Nanobody variants against a Bacillota thiamine-binding protein domain-containing protein

Target sequence: MANAVMAIQVLPEADSTKELLRLVDVAIAEIDAAGMSYEVGAFETTIEGDLDNLMKLLHRIQISVTDSGAPRISNYIKLSYAPAEHILTTDEKLAKYREVNNKNSHQIK

Starting binder sequence: EVQLVESGGGVVQPGRSLRLSCAASGFIKVSMGESWVRQAPGKGLEWIGDMNVRGFTRYNPSLKSLVTISRDDSTNTLYLQMNSLRAEDTAIYYCAKIAFLDGDLRHLWGKGTLVTVSS

Co-folded model of the target and the binder:
């Protein structure tokens, strides 16, 4: 479950509007491939996920966009992180209920 | 040195319309974002709206019904259309652009143009 939200505007250096848009699409393709929930807006893309996965995605965007021909890249980023919002995984939730169910169903002989 | 120059300001009666222009004094290969901002006397900066590289716009919700941002790509000129002007619209109006210049991401601002709305 998400404990962070990243809103990113990728600003690659380009020699034309067409090239700029192509390079932005490289970044969007990386965001899509990362498998986190995201929404592409007119001015930024918002991605919800785990902080570690968001940082890995951010890093990969820098590399993929520059590998695709941008001599430089800048970013505007808004990042929100809530470590206290621990969301139990499905296995953690089920393990909790298995423990409670064992206590409740355990009939002392 | 590339500079942004706003024009079209002046004294206008309430209820009238006015169109402001923003042009660069030099060549900008690619503009990555363009905006209009204003500052009324004694107030802070107020964002009016933005236009992205694809031409999509967003506006300050309190001004959305009164303003329209447009761009002429052939002249690389940004416009701000303001309708139904009120005394509180008296302000210095600035344009801003984001572009790579000389290998660096630059935020360019104009010197502003004064709009005075008065009877």
């Amino acid at each position: 479950m998400a404990n962070a939200v990243m809103a990113i505007q990728v600003l690659p250096e380009a020699d034309s509007t067409k090239e700029l848009l192509r390079l932005v699409d490289v970044a969007i393709a990386e965001i899509d491939a990362a498998g986190m929930s995201y929404e592409v807006g007119a001015f930024e893309t918002t991605i919800e996920g785990d902080l570690d996965n968001l940082m890995k995605l951010l890093h990969r965007i820098q590399i993929s966009v520059t590998d695709s021909g941008a001599p430089r890249i800048s970013n505007y980023i808004k990042l929100s992180y809530a470590p206290a919002e621990h969301i139990l995984t499905t296995d953690e939730k089920l393990a909790k209920y298995r423990e409670v169910n064992n206590k409740n169903s355990h009939q002392i002989k | 040195e590339v500079q942004l120059v706003e024009s079209g300001g002046g004294v206008v009666q309430p209820g009238r319309s006015l169109r402001l222009s923003c042009a660069a004094s030099g060549f900008i290969k690619v503009s990555m974002g363009e905006s209009w901002v204003r500052q009324a006397p004694g107030k802070g900066l107020e964002w009016i709206g933005d236009m992205n590289v694809r031409g999509f716009t967003r506006y300050n919700p309190s001004l959305k019904s009164l303003v329209t941002i447009s761009r002429d790509d052939s002249t690389n000129t940004l416009y701000l259309q303001m309708n139904s002007l009120r005394a509180e619209d008296t302000a210095i109006y600035y344009c801003a652009k984001i572009a790579f210049l000389d290998g660096d991401l630059r935020h360019l601002w104009g010197k502003g143009t004064l709009v005075t709305v008065s009877s």

The site on the target includes strand residues Leu11, Pro12, Phe43, Ser74 and Tyr76, helix residues Thr17, Leu20 and Leu21, and loop residues Glu13 to Ser16, Ala42 and Arg72. The binder meets it with three loops, CDR1, CDR2 and CDR3. All structures and outcomes here are computed predictions, plausible but untested by experiment. Every mutation is in the binder, and each variant is compared with its parent, the best design so far.

1. What does changing phenylalanine 100 to proline do? Result: It is predicted to destabilize the complex greatly. In the parent, this CDR3 ring rests against target Pro12 and Glu13, whereas the variant has no reliable pose. Proline removes the ring and restricts the backbone, and either could matter.

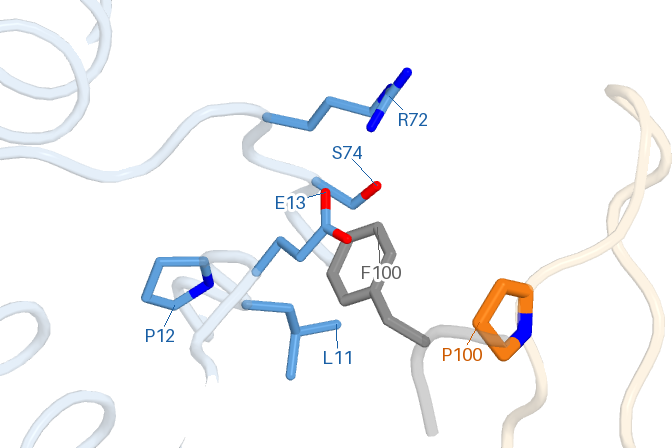
Phenylalanine 100 to proline, overlaid on the parent's pose near target Pro12 and Glu13, with the old side chain gray, the new one orange and target residues blue. Throughout, dashed lines are the polar contacts of just the one model drawn; the description keeps to bonds found in a majority of the models.

2. What follows from aspartate 50 to isoleucine with arginine 54 to asparagine? Result: Strong destabilization is predicted. In the parent's CDR2, Asp50 touches target Phe43, while Arg54 lies against target Leu21 and forms a salt bridge with target Asp25. The variant cannot be placed confidently, and neither mutation can be blamed alone.

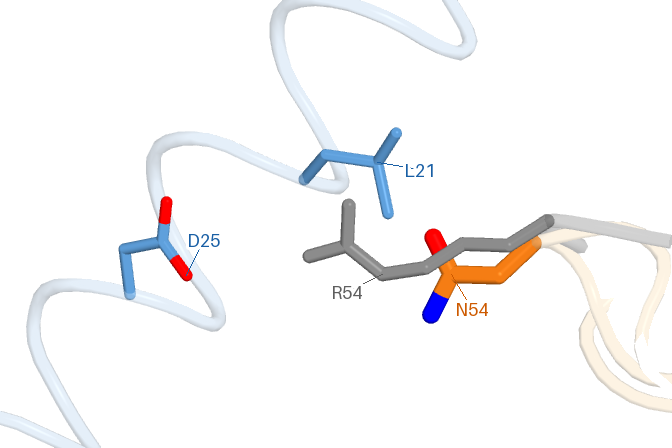
Arginine 54 to asparagine, beside target Leu21 and Asp25.

3. How do valine 30 to threonine and asparagine 52 to glutamate fare? Result: They are predicted to destabilize the complex. The parent's Val30, in CDR1, contacts target Ser16, Thr17 and Leu20. Its Asn52, in CDR2, hydrogen-bonds to the backbone of target Ala42 and touches target Phe43. Added polarity or charge may suit these spots poorly, but the new pose is uncertain.

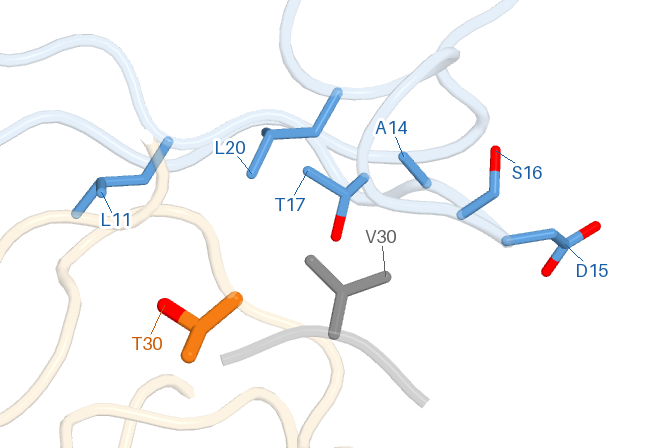
Valine 30 to threonine, overlaid on the parent's pose near target Ser16, Thr17 and Leu20.

4. What about glycine 33 to methionine? Result: This mutation is predicted to stabilize the complex, and the variant becomes the parent. Glycine makes no steady target contact from this CDR1 position, whereas methionine reaches target Phe43. A flexible, nonpolar side chain probably helps by covering part of that ring.

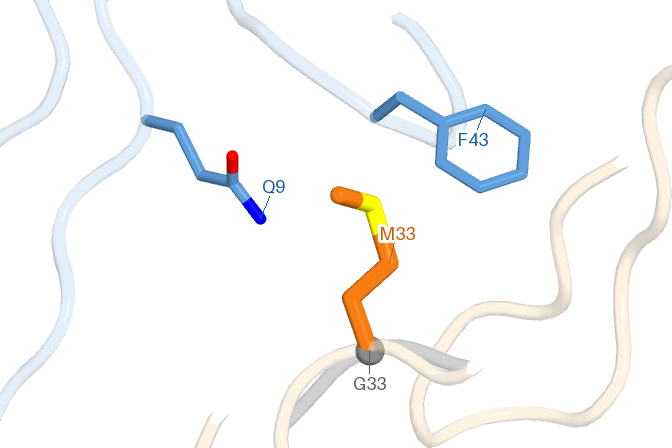
Glycine 33 to methionine, beside target Gln9 and Phe43.

5. What is the effect of asparagine 52 to serine with phenylalanine 100 to leucine? Result: The complex is predicted to be much less stable. No dependable pose emerges. Serine may be too short to keep the hydrogen bond to target Ala42, and leucine lacks the flat face that phenylalanine offers target Pro12 and Glu13.

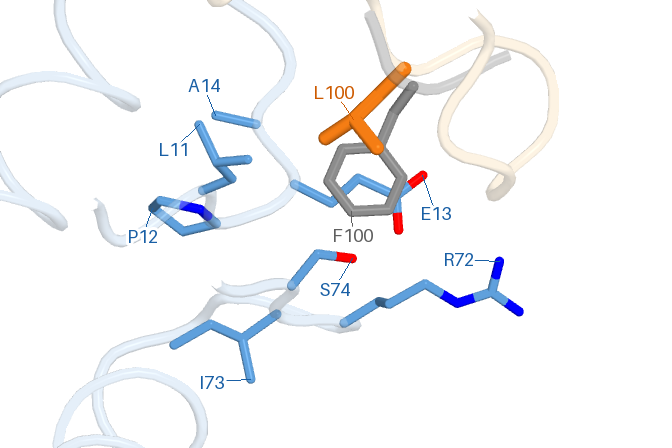
Phenylalanine 100 to leucine, near target Pro12, Glu13 and Arg72.

6. What happens with methionine 33 to serine and histidine 107 to proline? Result: The pair is predicted to destabilize the complex severely. In the parent, Met33 contacts target Phe43, and His107 in CDR3 both touches and hydrogen-bonds to target Tyr76. The variant's placement is unresolved, but serine offers little nonpolar surface and proline's side chain cannot make that bond.

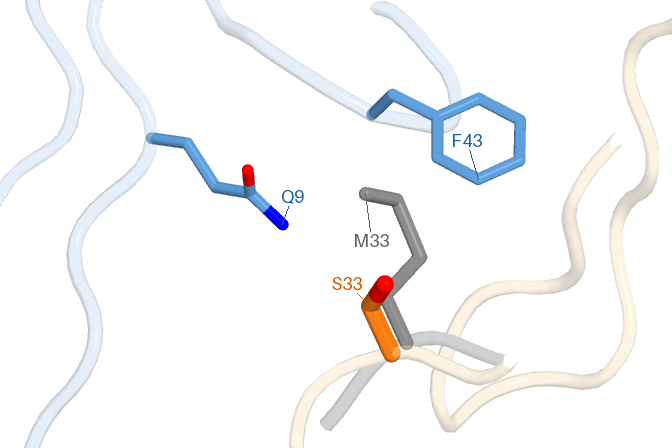
Methionine 33 to serine, beside target Gln9 and Phe43.

7. How does the complex respond to valine 30 to leucine with phenylalanine 100 to alanine? Result: A large loss of stability is predicted. Alanine removes the ring that meets target Pro12 and Glu13, while leucine might crowd target Ser16, Thr17 and Leu20. Without a trustworthy pose, both explanations remain guesses.

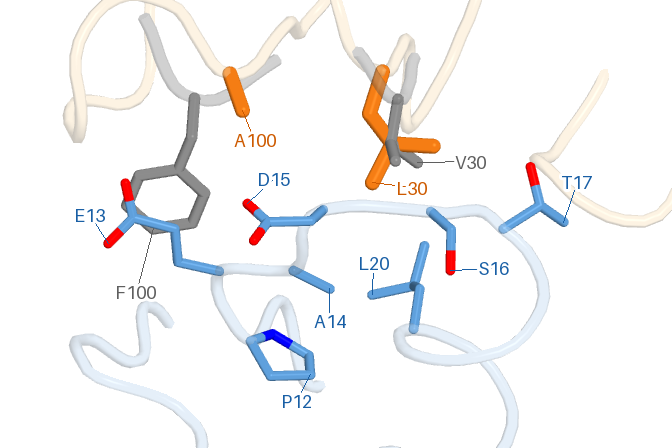
Valine 30 to leucine and phenylalanine 100 to alanine, near target Pro12, Glu13, Ser16 and Leu20.

8. What comes of lysine 29 to phenylalanine with valine 30 to histidine? Result: These CDR1 mutations are predicted to destabilize the complex sharply. Phenylalanine cannot replace lysine's salt bridge to target Asp15, and histidine is bulkier and more polar than the valine beside target Ser16. The variant has no convincing pose in which to check either effect.

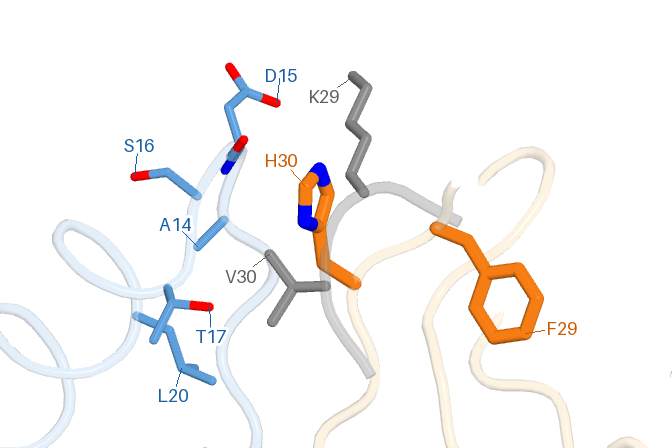
Lysine 29 to phenylalanine and valine 30 to histidine, overlaid on the parent's pose near target Asp15, Ser16 and Thr17.

9. What do methionine 32 to tyrosine and phenylalanine 100 to tryptophan do? Result: Together they are predicted to stabilize the complex, and both enter the parent. In CDR1, Tyr32 keeps methionine's contacts with target Leu11 and Leu20, and also touches target Pro12 and hydrogen-bonds to its backbone. Trp100 still meets target Pro12 and Glu13, extends to target Arg72, Ile73 and Ser74, and hydrogen-bonds to the backbone of target Leu11. Tryptophan's larger ring system carries an NH donor that phenylalanine lacks. The combined gains apparently outweigh binder Val30 losing contact with target Thr17.

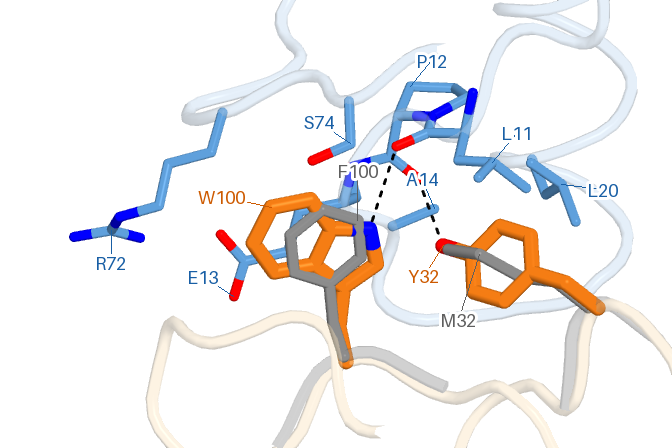
Methionine 32 to tyrosine and phenylalanine 100 to tryptophan, near target Leu11, Pro12, Leu20 and Arg72.

10. How does threonine 57 to proline fare? Result: It is predicted to destabilize the complex greatly. Both residues only graze target Phe43, and binder Arg54 even regains the salt bridge to target Asp25 that the current parent lacks. The contacts do not explain the result, though proline may strain the CDR2 backbone.

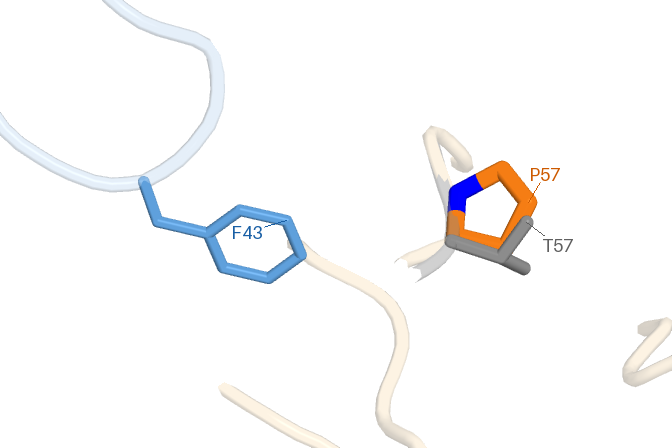
Threonine 57 to proline, near target Phe43.

11. What about arginine 54 to tryptophan with phenylalanine 56 to tyrosine? Result: The prediction is a less stable complex. Trp54 keeps target Leu21 and adds target Val24, while Tyr56 keeps target Ala42 and adds target Phe43. However, binder Asp50 loses its packing against target Phe43, as does binder His107 against target Tyr76. The larger side chains may gain local contact at the expense of the wider fit.

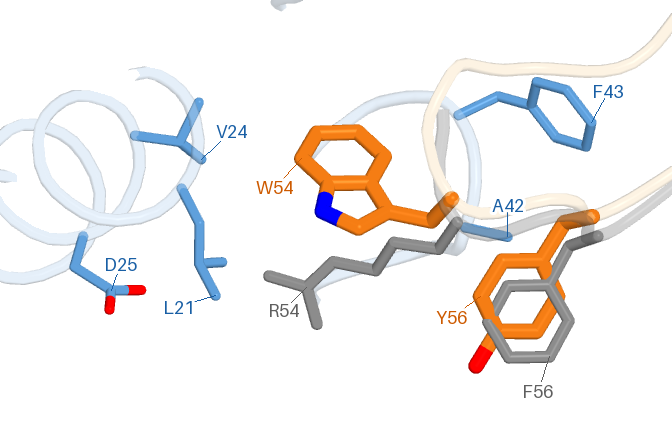
Arginine 54 to tryptophan and phenylalanine 56 to tyrosine, near target Leu21, Val24, Ala42 and Phe43.

12. What follows from arginine 58 to glycine and leucine 105 to threonine? Result: Severe destabilization is predicted. The parent's Arg58 lies against target Phe43 and its Leu105 against target Tyr76, but their smaller replacements only brush the surface. Binder Phe56 loses target Ala42, and Trp100 loses its bond to target Leu11 and its packing against target Pro12. New contacts from binder Asn52, Val53 and Arg54 apparently cannot compensate.

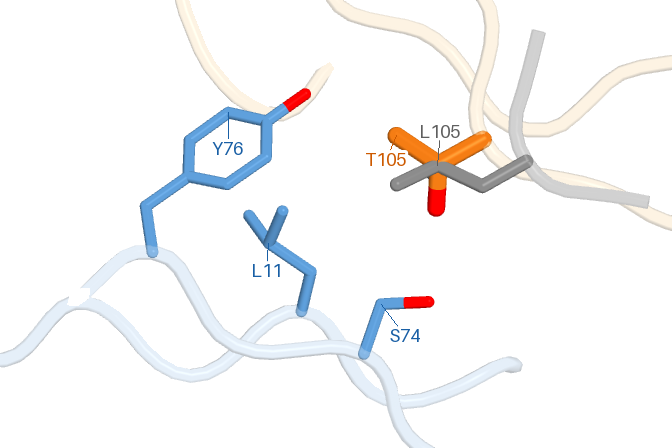
Leucine 105 to threonine, near target Leu11, Ser74 and Tyr76.

13. What is the effect of methionine 33 to isoleucine with tryptophan 100 to phenylalanine? Result: The pair is predicted to destabilize the complex. Ile33 sits against target Gln9 and Phe43, which Met33 only skims in this parent, and binder Arg54 and Leu105 gain contacts too. Phe100 keeps target Glu13 and Arg72 but gives up target Pro12, Ile73, Ser74 and the Leu11 hydrogen bond. Those losses plausibly dominate, although the mutations are not separated.

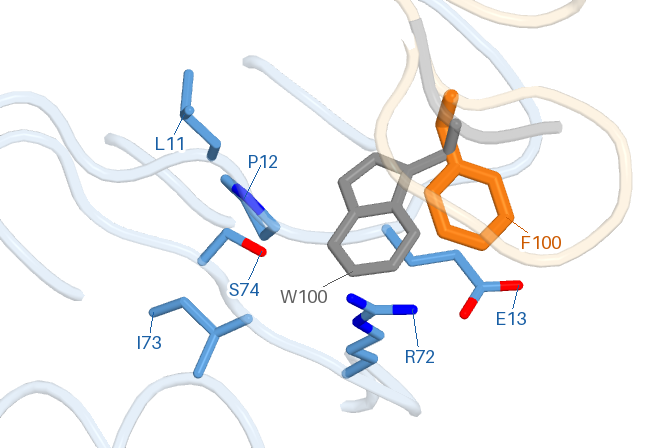
Tryptophan 100 to phenylalanine, near target Leu11, Pro12, Glu13 and Arg72.

14. What happens with tyrosine 32 to methionine and arginine 54 to methionine? Result: The combination is predicted to stabilize the complex and becomes the parent. Met32 retains contact with target Leu11, Pro12 and Leu20 but lacks tyrosine's hydrogen bond. Met54 touches target Leu21, as arginine does. These contacts do not account for the gain, though an uncharged side chain may be a better neighbor for that leucine.

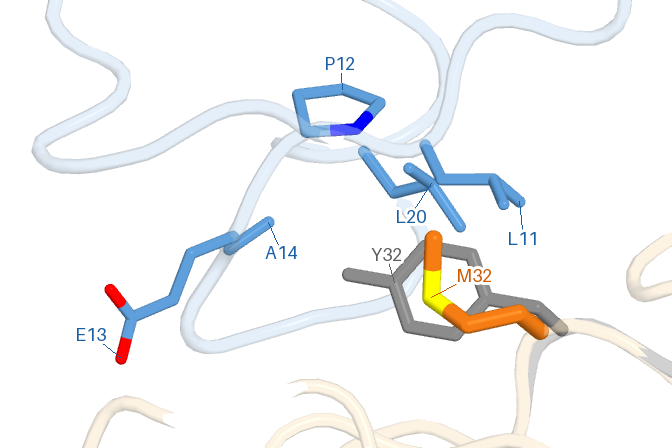
Tyrosine 32 to methionine, near target Leu11, Pro12 and Leu20.

15. How do isoleucine 98 to leucine and tryptophan 100 to phenylalanine fare? Result: They are predicted to destabilize the complex strongly. In CDR3, Leu98 contacts target Leu11 and Tyr76, where isoleucine hardly reaches the latter. But the parent's Trp100 hydrogen-bonds to the backbones of both target Leu11 and Pro12, and Phe100 loses these bonds along with target Arg72, Ile73 and Ser74. Although binder Leu105 gains contacts, His107 releases target Tyr76 and Lys29 loses packing against target Asp15. The missing tryptophan is again a likely contributor.

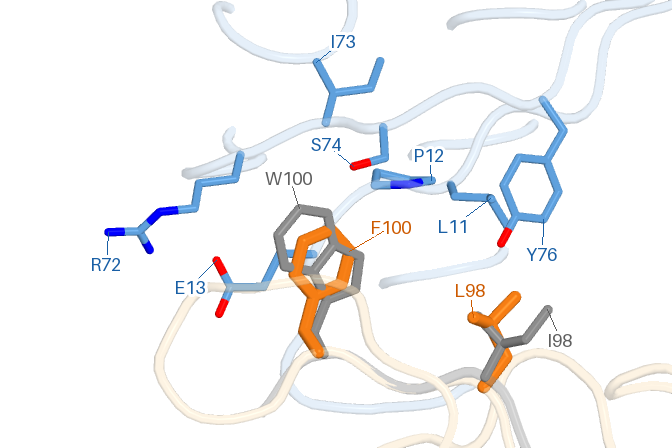
Isoleucine 98 to leucine and tryptophan 100 to phenylalanine, near target Leu11, Pro12, Ser74 and Tyr76.

16. What comes of methionine 32 to leucine with asparagine 52 to isoleucine? Result: Predicted stability falls steeply. Leu32 keeps target Leu11 and Leu20 but misses target Pro12. Ile52 touches target Ala42 and Phe43 without asparagine's hydrogen bond. Binder Lys29 and His107 also lose packing, suggesting that these branched, nonpolar replacements disturb the overall fit.

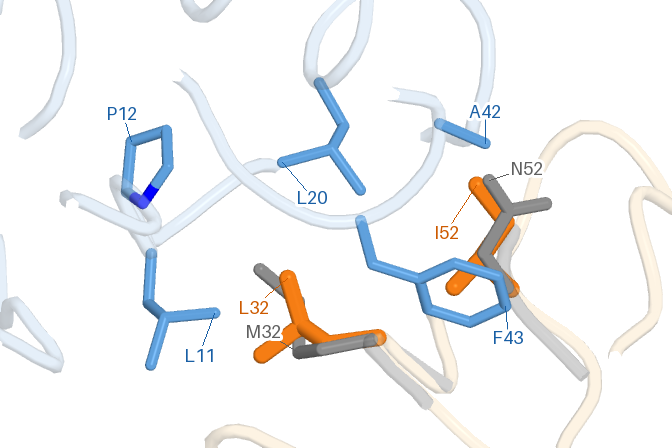
Methionine 32 to leucine and asparagine 52 to isoleucine, near target Leu11, Pro12, Ala42 and Phe43.

17. What do methionine 32 to arginine and isoleucine 98 to valine do? Result: They are predicted to destabilize the complex greatly. Arg32 keeps target Leu11 and Leu20 and bonds to the backbone of target Val10, but loses target Pro12. Val98, like isoleucine, scarcely meets target Tyr76. Binder Lys29 gains a salt bridge to target Glu13 while losing packing against target Asp15. Placing arginine's charge between leucines may cost more than the new bonds repay.

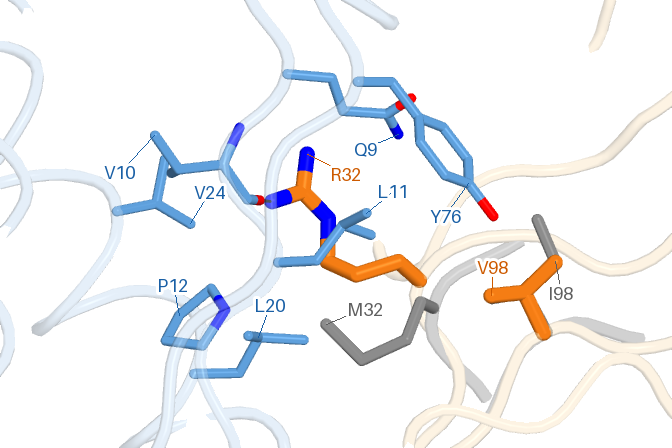
Methionine 32 to arginine and isoleucine 98 to valine, near target Val10, Leu11, Leu20 and Tyr76.

The best design overall is variant 14, predicted to form a far more stable complex than the starting binder. It carries glycine 33 to methionine, arginine 54 to methionine and phenylalanine 100 to tryptophan, with the original Met32 restored.

Final binder sequence: EVQLVESGGGVVQPGRSLRLSCAASGFIKVSMMESWVRQAPGKGLEWIGDMNVMGFTRYNPSLKSLVTISRDDSTNTLYLQMNSLRAEDTAIYYCAKIAWLDGDLRHLWGKGTLVTVSS

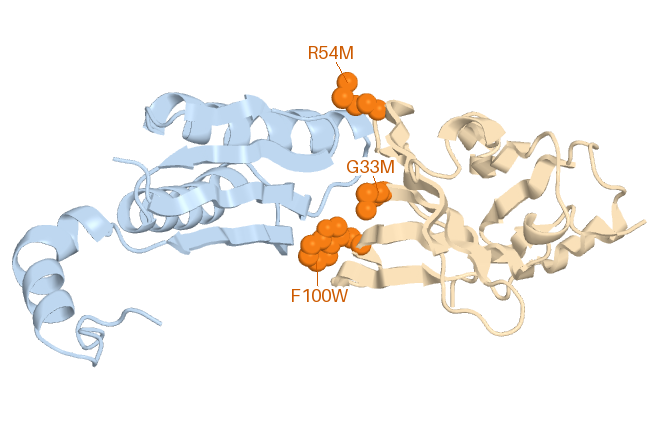
The whole final complex, with the target pale blue, the binder pale orange and side chains that differ from the start shown as orange spheres.

Against this target, the predictions favor broad nonpolar contact supported by hydrogen bonds to the target's backbone. At binder position 100 they favor tryptophan, which spans target Pro12, Glu13 and Arg72 to Ser74 while donating to backbone carbonyls. Flexible, nonpolar methionine suits binder position 33 beside target Phe43, the only gain isolated by a single mutation. As a pair, methionines also suit position 32, against target Leu11, Pro12 and Leu20, and position 54, against target Leu21.

The favored designs also keep a positive Lys29 for target Asp15, a compact Val30 beside target Ser16, and hydrogen-bonding Asn52 and His107 for target Ala42 and Tyr76. Binder Arg58 and Leu105 supply the reach to meet target Phe43 and Tyr76. The evidence for these positions comes from paired mutations, so their individual importance is less certain. The predictions argue against proline at binder positions 57 and 100 and, more tentatively, against smaller side chains at 100, a charge at 32 or replacing the amide at 52. An added contact is a poor guide when others loosen elsewhere in the interface.